A glutamine on a helix of the target, an acyl-CoA thioester hydrolase from Alteromonadaceae, lay at the center of the site, where all three heavy-chain CDR loops of an antibody Fv met it. Every structure and outcome described here was computed, and none rests on a binding measurement.

Target sequence: MDNDMFGHVNNVNYYSYFDTIINQFLIEQGGFEPLTSSQIGFIVESSCRYLSPVSYPEKLVGGLRIGKIGNSSVNYEVGIFKEHGDTASAVGNLTHVFVDRHTHQPTPIKGKMRQAMLSAMVSVED

Starting Fv: VH: EVQLLESGGGLVQPGGSLRLSCAASGFTFDDYLMSWVRQAPGKGLEWVSSITWNNYYKYYADSVKGRFTISRDNSKNTLYLQMNSLRAEDTAVYYCARIDVLDDETGFVLDVWGQGTTVTVSS VL: QAVLTQPASLSASPGASASLTCTLRSGLNVGRFNIYWYQQKPGSPPQYLLRYKSDSKKQQGSGVPSRFSGSKDASANAGILLISGLQSEDEADYYCMIGNVKSIVFGGGTKLTVL

The predicted pose of the binder on its target:
Amino acid sequence: MDNDMFGHVNNVNYYSYFDTIINQFLIEQGGFEPLTSSQIGFIVESSCRYLSPVSYPEKLVGGLRIGKIGNSSVNYEVGIFKEHGDTASAVGNLTHVFVDRHTHQPTPIKGKMRQAMLSAMVSVED
Amino acid sequence: EVQLLESGGGLVQPGGSLRLSCAASGFTFDDYLMSWVRQAPGKGLEWVSSITWNNYYKYYADSVKGRFTISRDNSKNTLYLQMNSLRAEDTAVYYCARIDVLDDETGFVLDVWGQGTTVTVSS
Amino acid sequence: QAVLTQPASLSASPGASASLTCTLRSGLNVGRFNIYWYQQKPGSPPQYLLRYKSDSKKQQGSGVPSRFSGSKDASANAGILLISGLQSEDEADYYCMIGNVKSIVFGGGTKLTVL
């Protein structure tokens, strides 16, 4: 399981945590360079389910899986967990469409980025 | 041009260890997942293990989990398979194979294979 | 029960066609899988031939002649490798494969003899 520590949380917007987890994955596993990469992810859908309350000063960790991948699109499943919890406190479902940085036209996800996404996919049969 | 060359095979007793190497040339090594596939004498192909470009995700067949460790050194363009607690059923030709991801959805392919190195586990 | 089942052998005449099957076990639906095919000649490593999911989602390996093609038989829950215009050089072992980058499964292989 690929988890990151967020430290202590005071009931801030989970979407900022989802964005951090996704960007971290793209950079570390996908080889994404935020300032120079030729393509960027554009959010086209997002949702959040709040499953259990989290109280200050509990520490949180994040996990990410890829739900579906298309030619230019990718769906992220993001979980927020209490540091020692084994069930998610919140779950995000977010979709990127990757576009050319300058023209904003959809471009295929390739190379290390697609490799990382396939490696983190939730298997349908699992 | 694009080549994979395995080495490190040999004869070993049950319970022993071997380390296989696969030297890659003719392509940008860290652009690809890599894998090991084995073939016992007179038998079919069996996937053994795969690894991502950066050593982060490593996957194993159930038959080798806990005994084999895949790794890579991108500075040397080399893939490794550390095989511990070897058993007679591990006897096979071990192939190094490159995994190329395709541009559509979940497609991928083992597009380049080495010639293989033979591992024999016998008392 | 094996995940993928292939007949052990198949024979066909030069110039004829051979239809090699790769049957998925009960509980798996061939329609949902990419079916990959590899050729292996004696003393040589396997070589990638093609991938087939559907007529719009398929890919031929580099340098693989168009007389090799993929299809599916949904009623048999099987992937099909069709080799038309058989040549003596097509005599080889043929393996099907399914899975994802995290878990790969090969069939047992079919020895094709061209007589």

Residues were numbered sequentially along each chain, with no antibody scheme, making that glutamine target Gln115. Each round was built on and compared with the baseline, the best design up to that point.

Round 1 introduced heavy-chain D31R+N54F+Y56F. The backbone of Asp31 (CDR-H1) had hydrogen-bonded to target Gln115. In CDR-H2, Asn54 had bonded to target Gln29 and the Glu28 backbone, while Tyr56 had bonded to target Asp2 and rested against Gln29. Predicted affinity declined steeply from the baseline. No reliable pose emerged, but phenylalanine cannot supply either CDR-H2 side chain's hydrogen bonds, which may have contributed.

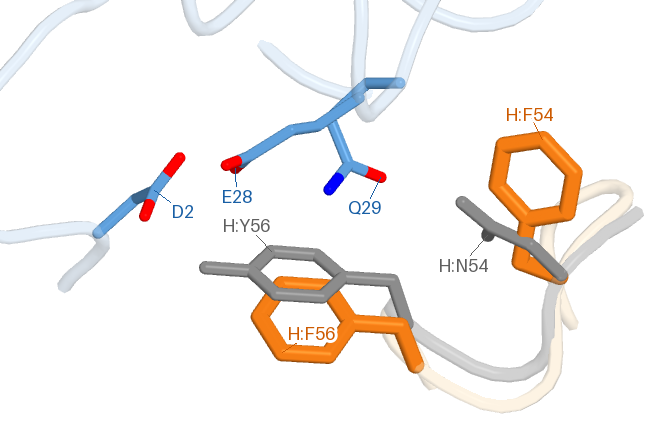
Heavy-chain N54F+Y56F overlaid on the baseline pose, with old side chains gray, new ones orange, and target Asp2, Glu28 and Gln29 blue. Throughout, dashed lines are the polar contacts of just the one model drawn; some don't hold up in repeat predictions, and the text doesn't count them.

Round 2 combined heavy-chain Y32F+E105N with light-chain F33D. Heavy-chain Tyr32 had grazed target Gln115, the backbone of heavy-chain Glu105 had bonded to target Arg114, and light-chain Phe33 had lain against target Glu125. The mutant's modelled binding was greatly diminished, and its placement was uncertain. An aspartate facing target Glu125 could have replaced packing with charge repulsion.

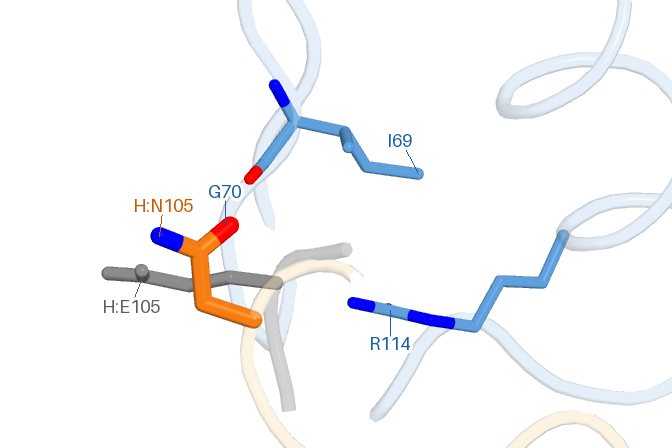
Heavy-chain E105N with target Ile69, Gly70 and Arg114.

Round 3 altered CDR-H3 with heavy-chain V101T+L102E+E105H. Val101 had packed against target Arg114, Gln115 and Leu118; Leu102 had brushed the same arginine, to which Glu105 made its backbone bond. In brief, the prediction was far worse. No pose could be trusted, though a hydroxyl at position 101 may have suited the nonpolar contact with target Leu118 poorly.

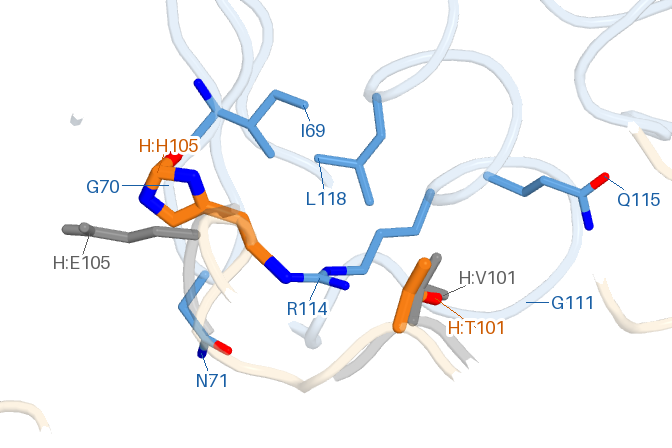
Heavy-chain V101T+E105H with target residues including Arg114, Gln115 and Leu118.

Round 4 tested heavy-chain D104E+E105Y+T106Y in the same loop. Asp104 had just reached target Asn71, Glu105 had bonded to target Arg114, and Thr106 had packed against target Leu118 and Met121. These mutations were predicted to make the Fv bind worse. The geometry remained unsettled; two adjacent tyrosines may have crowded the loop.

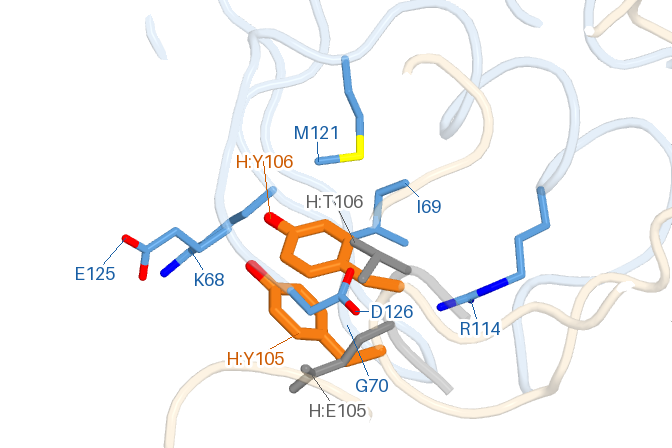
Heavy-chain E105Y+T106Y with target residues including Ile69, Arg114 and Met121.

Round 5 paired heavy-chain L102E with light-chain K57R. The leucine had lightly touched target Arg114, and the CDR-L2 lysine had no consistent partner. The variant's computed affinity seemed about the same as that of the baseline, which was retained. Heavy-chain Glu102 bonded to target Arg114 through its backbone and formed no salt bridge, perhaps explaining why the added charge brought little. This also suggested that L102E alone had not caused the decline in round 3.

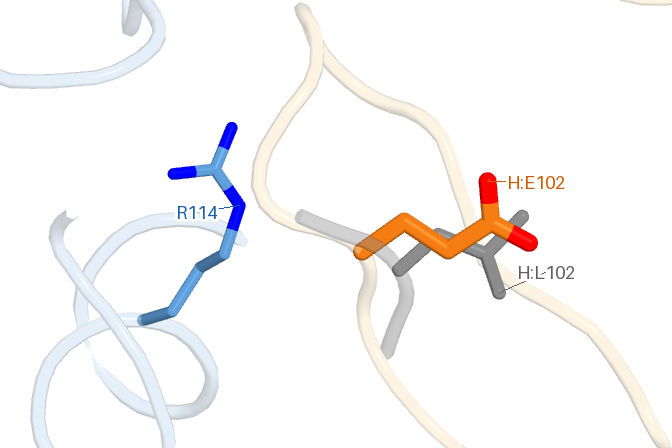
Heavy-chain L102E with target Arg114.

Round 6 introduced heavy-chain L33M+V101L. Leu33 (CDR-H1) had rested on target Gln115, and Val101 on target Arg114, Gln115 and Leu118. The pair was expected to strengthen the complex and became part of the baseline. Both new residues kept the same partners, so their longer, nonpolar side chains may simply have fitted the helix more closely. Elsewhere, light-chain Lys102 gained a hydrogen bond to the target Ser119 backbone, and heavy-chain Tyr56 lost contact with target Asp2.

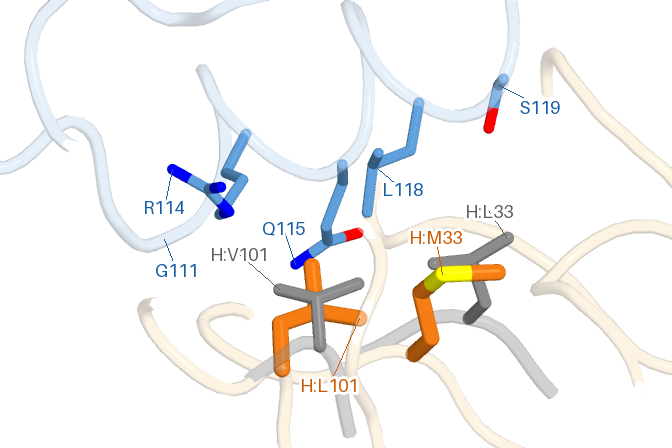
Heavy-chain L33M+V101L with target residues including Arg114, Gln115 and Leu118.

Round 7 joined heavy-chain N54I+L102R to light-chain R32Y. In the baseline, heavy-chain Asn54 had bonded to target Gln29, the heavy-chain Leu102 backbone had bonded to target Arg114, and light-chain Arg32 had grazed target Asp126. Predicted affinity showed a large decline, without a dependable pose. Losing the amide at position 54, or placing a positive charge near target Arg114, could have been responsible.

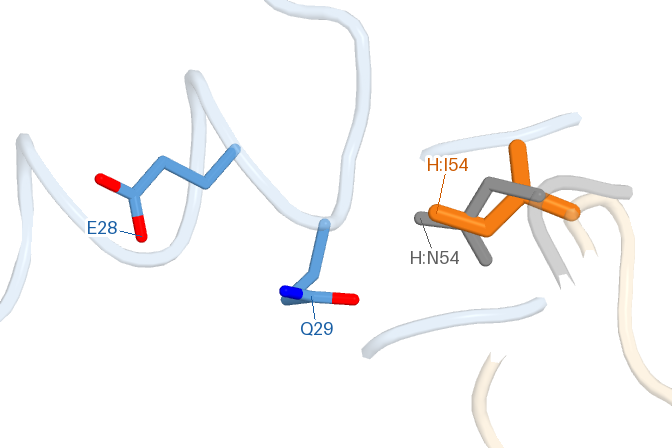
Heavy-chain N54I overlaid on the baseline pose, with target Glu28 and Gln29.

Round 8 comprised heavy-chain W53D+T106Q and light-chain R32F. Heavy-chain Trp53 had packed against target Lys112 and Gln115 and hydrogen-bonded to both Gln115 and the Gln29 backbone. The threonine had contacted target Leu118 and Met121, and the arginine had skimmed target Asp126. This mutant's predicted binding was sharply diminished. Its contacts could not be assigned, but a small, charged aspartate was unlikely to replace the broad indole surface.

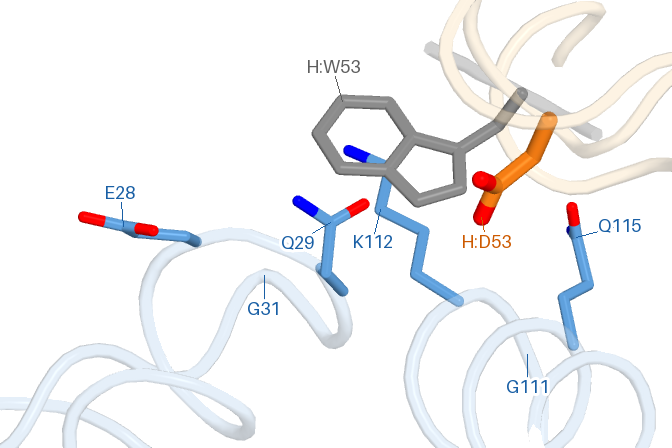
Heavy-chain W53D overlaid on the baseline pose, with target residues including Gln29, Lys112 and Gln115.

Round 9 tested heavy-chain L101V+T106F. Leu101 had covered target Arg114, Gln115 and Leu118, and Thr106 had met target Leu118 and Met121. In a word, the prediction was worse. Phe106 reached further, to target Ile69 and Asp126, and heavy-chain Asp31 gained a salt bridge to target Lys112, but Val101 no longer packed against target Leu118. Looser central packing may have outweighed the added contacts.

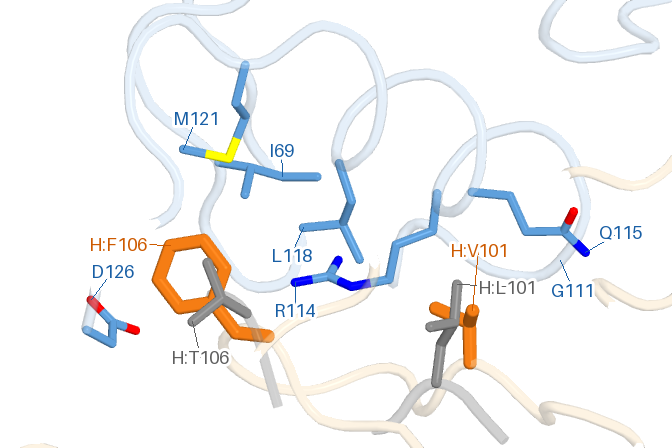
Heavy-chain L101V+T106F with target residues including Ile69, Leu118, Met121 and Asp126.

Round 10 paired heavy-chain N54Q with light-chain G99R. The asparagine had bonded to target Gln29, and the CDR-L3 glycine had scarcely met target Asp126. The mutations were predicted to make the Fv bind far worse, and no convincing pose was found. Glutamine preserved the amide, so its extra length or the bulk of arginine in place of glycine could have been the obstacle.

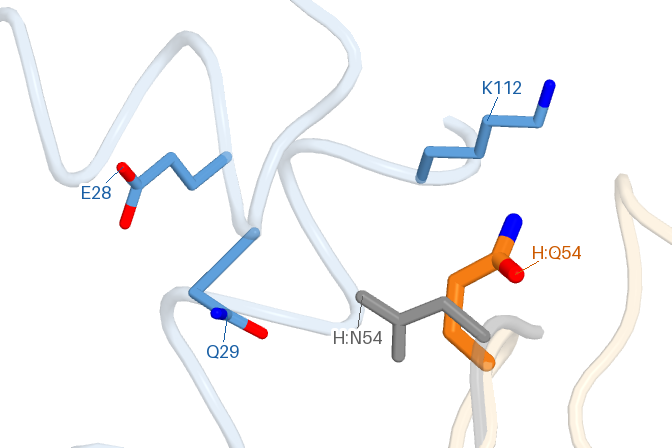
Heavy-chain N54Q overlaid on the baseline pose, with target Glu28, Gln29 and Lys112.

Round 11 introduced heavy-chain M33Q+D103Y. Met33 had rested on target Gln115, while Asp103 had only brushed target Asn71 and Arg114. Modelled affinity appeared essentially unchanged, and the baseline stood. Gln33 still packed against target Gln115, and Tyr103 lay along target Pro108, Lys110 and Arg114, bonding to the arginine through its own backbone. The contacts did not explain why this larger footprint brought no gain.

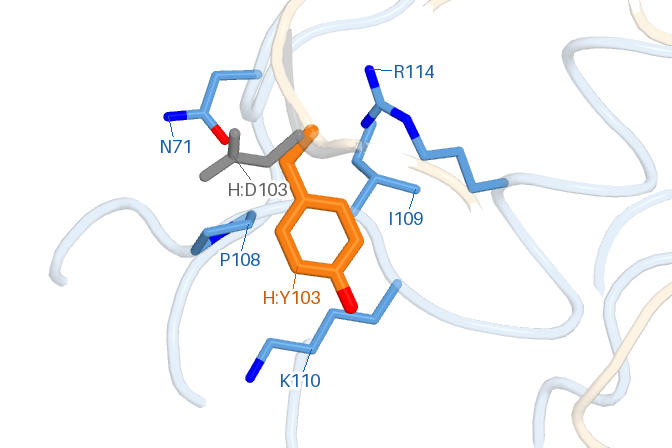
Heavy-chain D103Y with target residues including Pro108, Lys110 and Arg114.

Round 12 made heavy-chain L101Y+T106V. Both old residues had touched target Leu118, the leucine also meeting target Arg114 and Gln115, and the threonine target Met121. The pair was expected to weaken the complex greatly. No firm pose was obtained. Because valine is close to threonine in size, an oversized tyrosine at position 101 seemed the likelier cause.

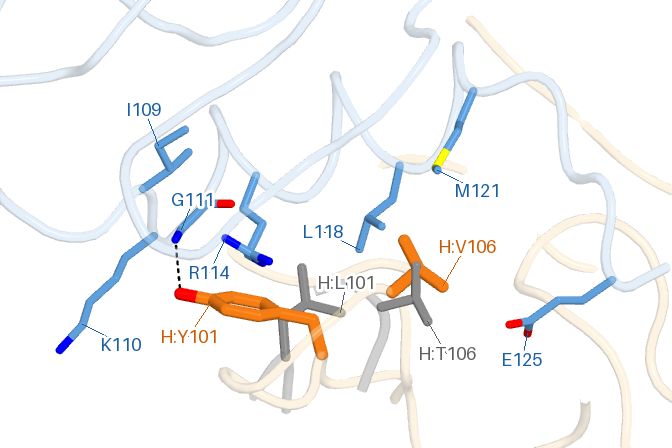
Heavy-chain L101Y+T106V with target residues including Arg114, Leu118 and Met121.

Round 13 combined heavy-chain D103Q+G107S with light-chain I104M. The aspartate had made marginal contact with target Asn71 and Arg114, and the other two residues had no lasting partners. Predicted affinity improved over the baseline, and all three mutations were carried forward. Heavy-chain Gln103 hydrogen-bonded to target Asn71 and the backbones of Asn71 and Ile109, and packed against target Lys110 and Arg114. Light-chain Val101 lost its contact with target Leu118. Unlike a carboxylate, an amide can donate hydrogen bonds to backbone carbonyls, a plausible source of the gain, although the other mutations, still without steady contacts, could have acted indirectly.

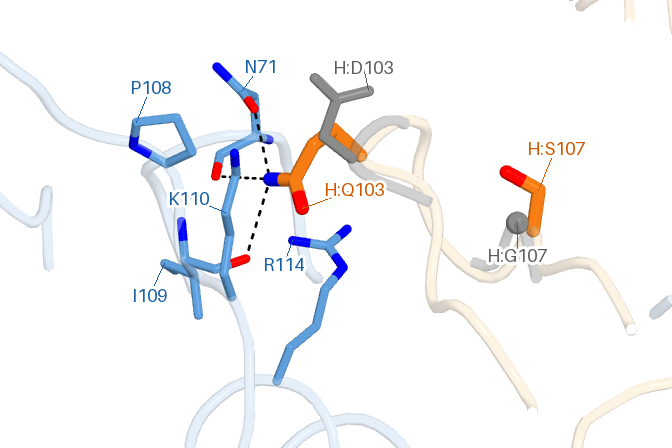
Heavy-chain D103Q+G107S with target residues including Asn71, Ile109, Lys110 and Arg114.

Round 14 comprised heavy-chain Y56N+L101H and light-chain G99L. The tyrosine had leaned on target Gln29, the leucine on target Arg114, Gln115 and Leu118, and the glycine had grazed target Asp126. The mutant's computed binding was severely diminished, with its orientation unresolved. A polar ring at heavy-chain position 101 or added bulk at light-chain position 99 would each have been consistent with earlier rounds.

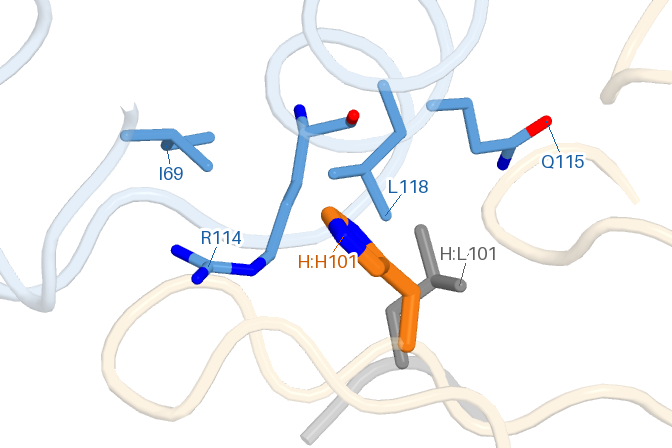
Heavy-chain L101H overlaid on the baseline pose, with target Ile69, Arg114, Gln115 and Leu118.

Round 15 joined heavy-chain Y57S to light-chain G99H+K102F. The tyrosine had packed against target Ser119, and the glycine had just reached target Asp126. The lysine had bonded to the target Ser119 backbone and rested on target Ser119 and Val124. Put briefly, the prediction was much worse. Heavy-chain Ser57 hardly reached target Ser119, light-chain His99 found no stable partner, and light-chain Phe102 packed against target Leu118 and Ser119 without the hydrogen bond. Heavy-chain Asn54 also lost its bond to target Gln29, suggesting a loosening across the site.

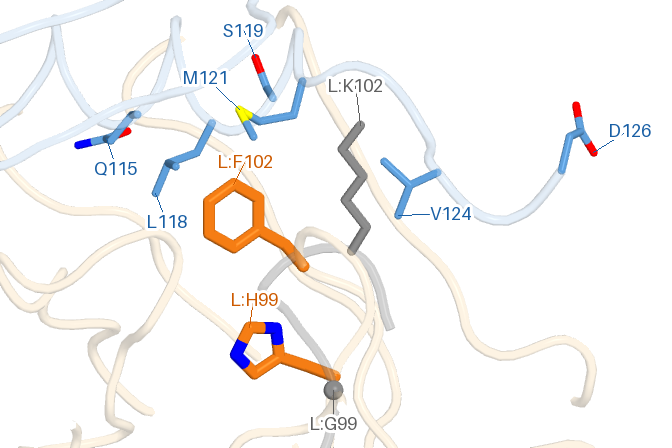
Light-chain G99H+K102F with target residues including Leu118, Ser119, Val124 and Asp126.

Round 16 combined heavy-chain K58I+T106P with light-chain N100T. The lysine had no regular contact, the threonine had packed against target Leu118 and Met121, and the asparagine had lain against target Val124 and bonded to its backbone. The mutations were predicted to make the Fv bind better, and all were kept. Heavy-chain Ile58 remained unengaged, heavy-chain Pro106 packed only against target Met121, and light-chain Thr100 merely grazed target Val124. The heavy-chain Asp30 backbone gained a bond to target Gln115 and light-chain Phe33 met target Glu125, while heavy-chain Glu105 lost its bond to target Arg114. These contacts did not readily explain the gain; proline may have stiffened CDR-H3 in a favorable shape.

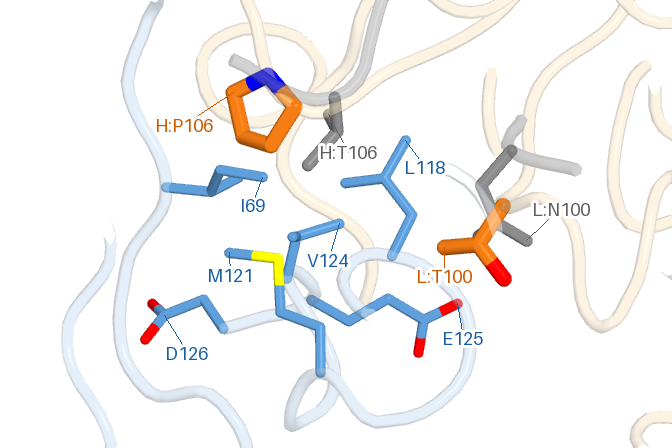
Heavy-chain T106P and light-chain N100T with target residues including Leu118, Met121 and Val124.

The round 16 design was the best overall and was predicted to bind far better than the starting Fv. It carried heavy-chain L33M+K58I+V101L+D103Q+T106P+G107S and light-chain N100T+I104M.

Final Fv: VH: EVQLLESGGGLVQPGGSLRLSCAASGFTFDDYMMSWVRQAPGKGLEWVSSITWNNYYIYYADSVKGRFTISRDNSKNTLYLQMNSLRAEDTAVYYCARIDLLQDEPSFVLDVWGQGTTVTVSS VL: QAVLTQPASLSASPGASASLTCTLRSGLNVGRFNIYWYQQKPGSPPQYLLRYKSDSKKQQGSGVPSRFSGSKDASANAGILLISGLQSEDEADYYCMIGTVKSMVFGGGTKLTVL

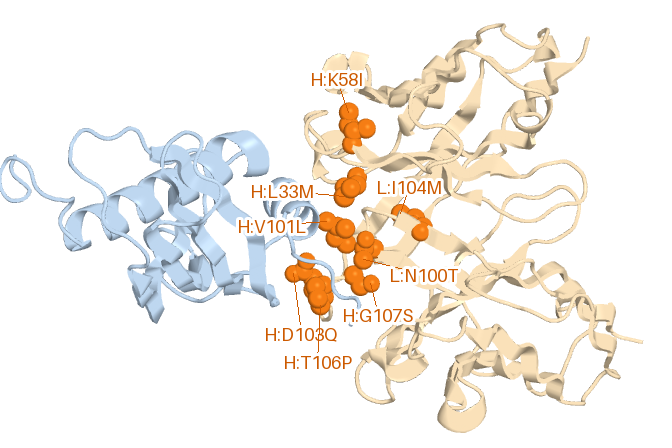
The final complex, with the target pale blue, the Fv pale orange, and side chains that differ from the start as orange spheres.

The predictions favored a binder that packed closely around target Arg114, Gln115 and Leu118 and surrounded that patch with hydrogen bonds, although no mutation was tested alone. In the heavy chain, this meant a medium aliphatic residue at 101, preferably leucine, with Trp53 and a flexible side chain such as Met33 against target Gln115. Around them, the favored heavy chain had acidic Asp30 facing target Lys112, the short amide of Asn54 at target Glu28 and Gln29, the longer amide of Gln103 at the target Ile109 backbone, tyrosines 57 and 59 at target Ser119, and compact Pro106 on target Met121. Light-chain Lys102 supplied hydrogen bonds to the backbones of target Ser119 and Met121.

The predictions disfavored combinations that put polar or aromatic residues at heavy-chain 101, aromatic residues at heavy-chain 106, or bulky residues in place of light-chain Gly99. The same held for those replacing heavy-chain Trp53, Asn54 or Glu105, or light-chain Lys102. Extra peripheral contacts did not by themselves raise predicted affinity, and the fit against the central helix appeared to matter more.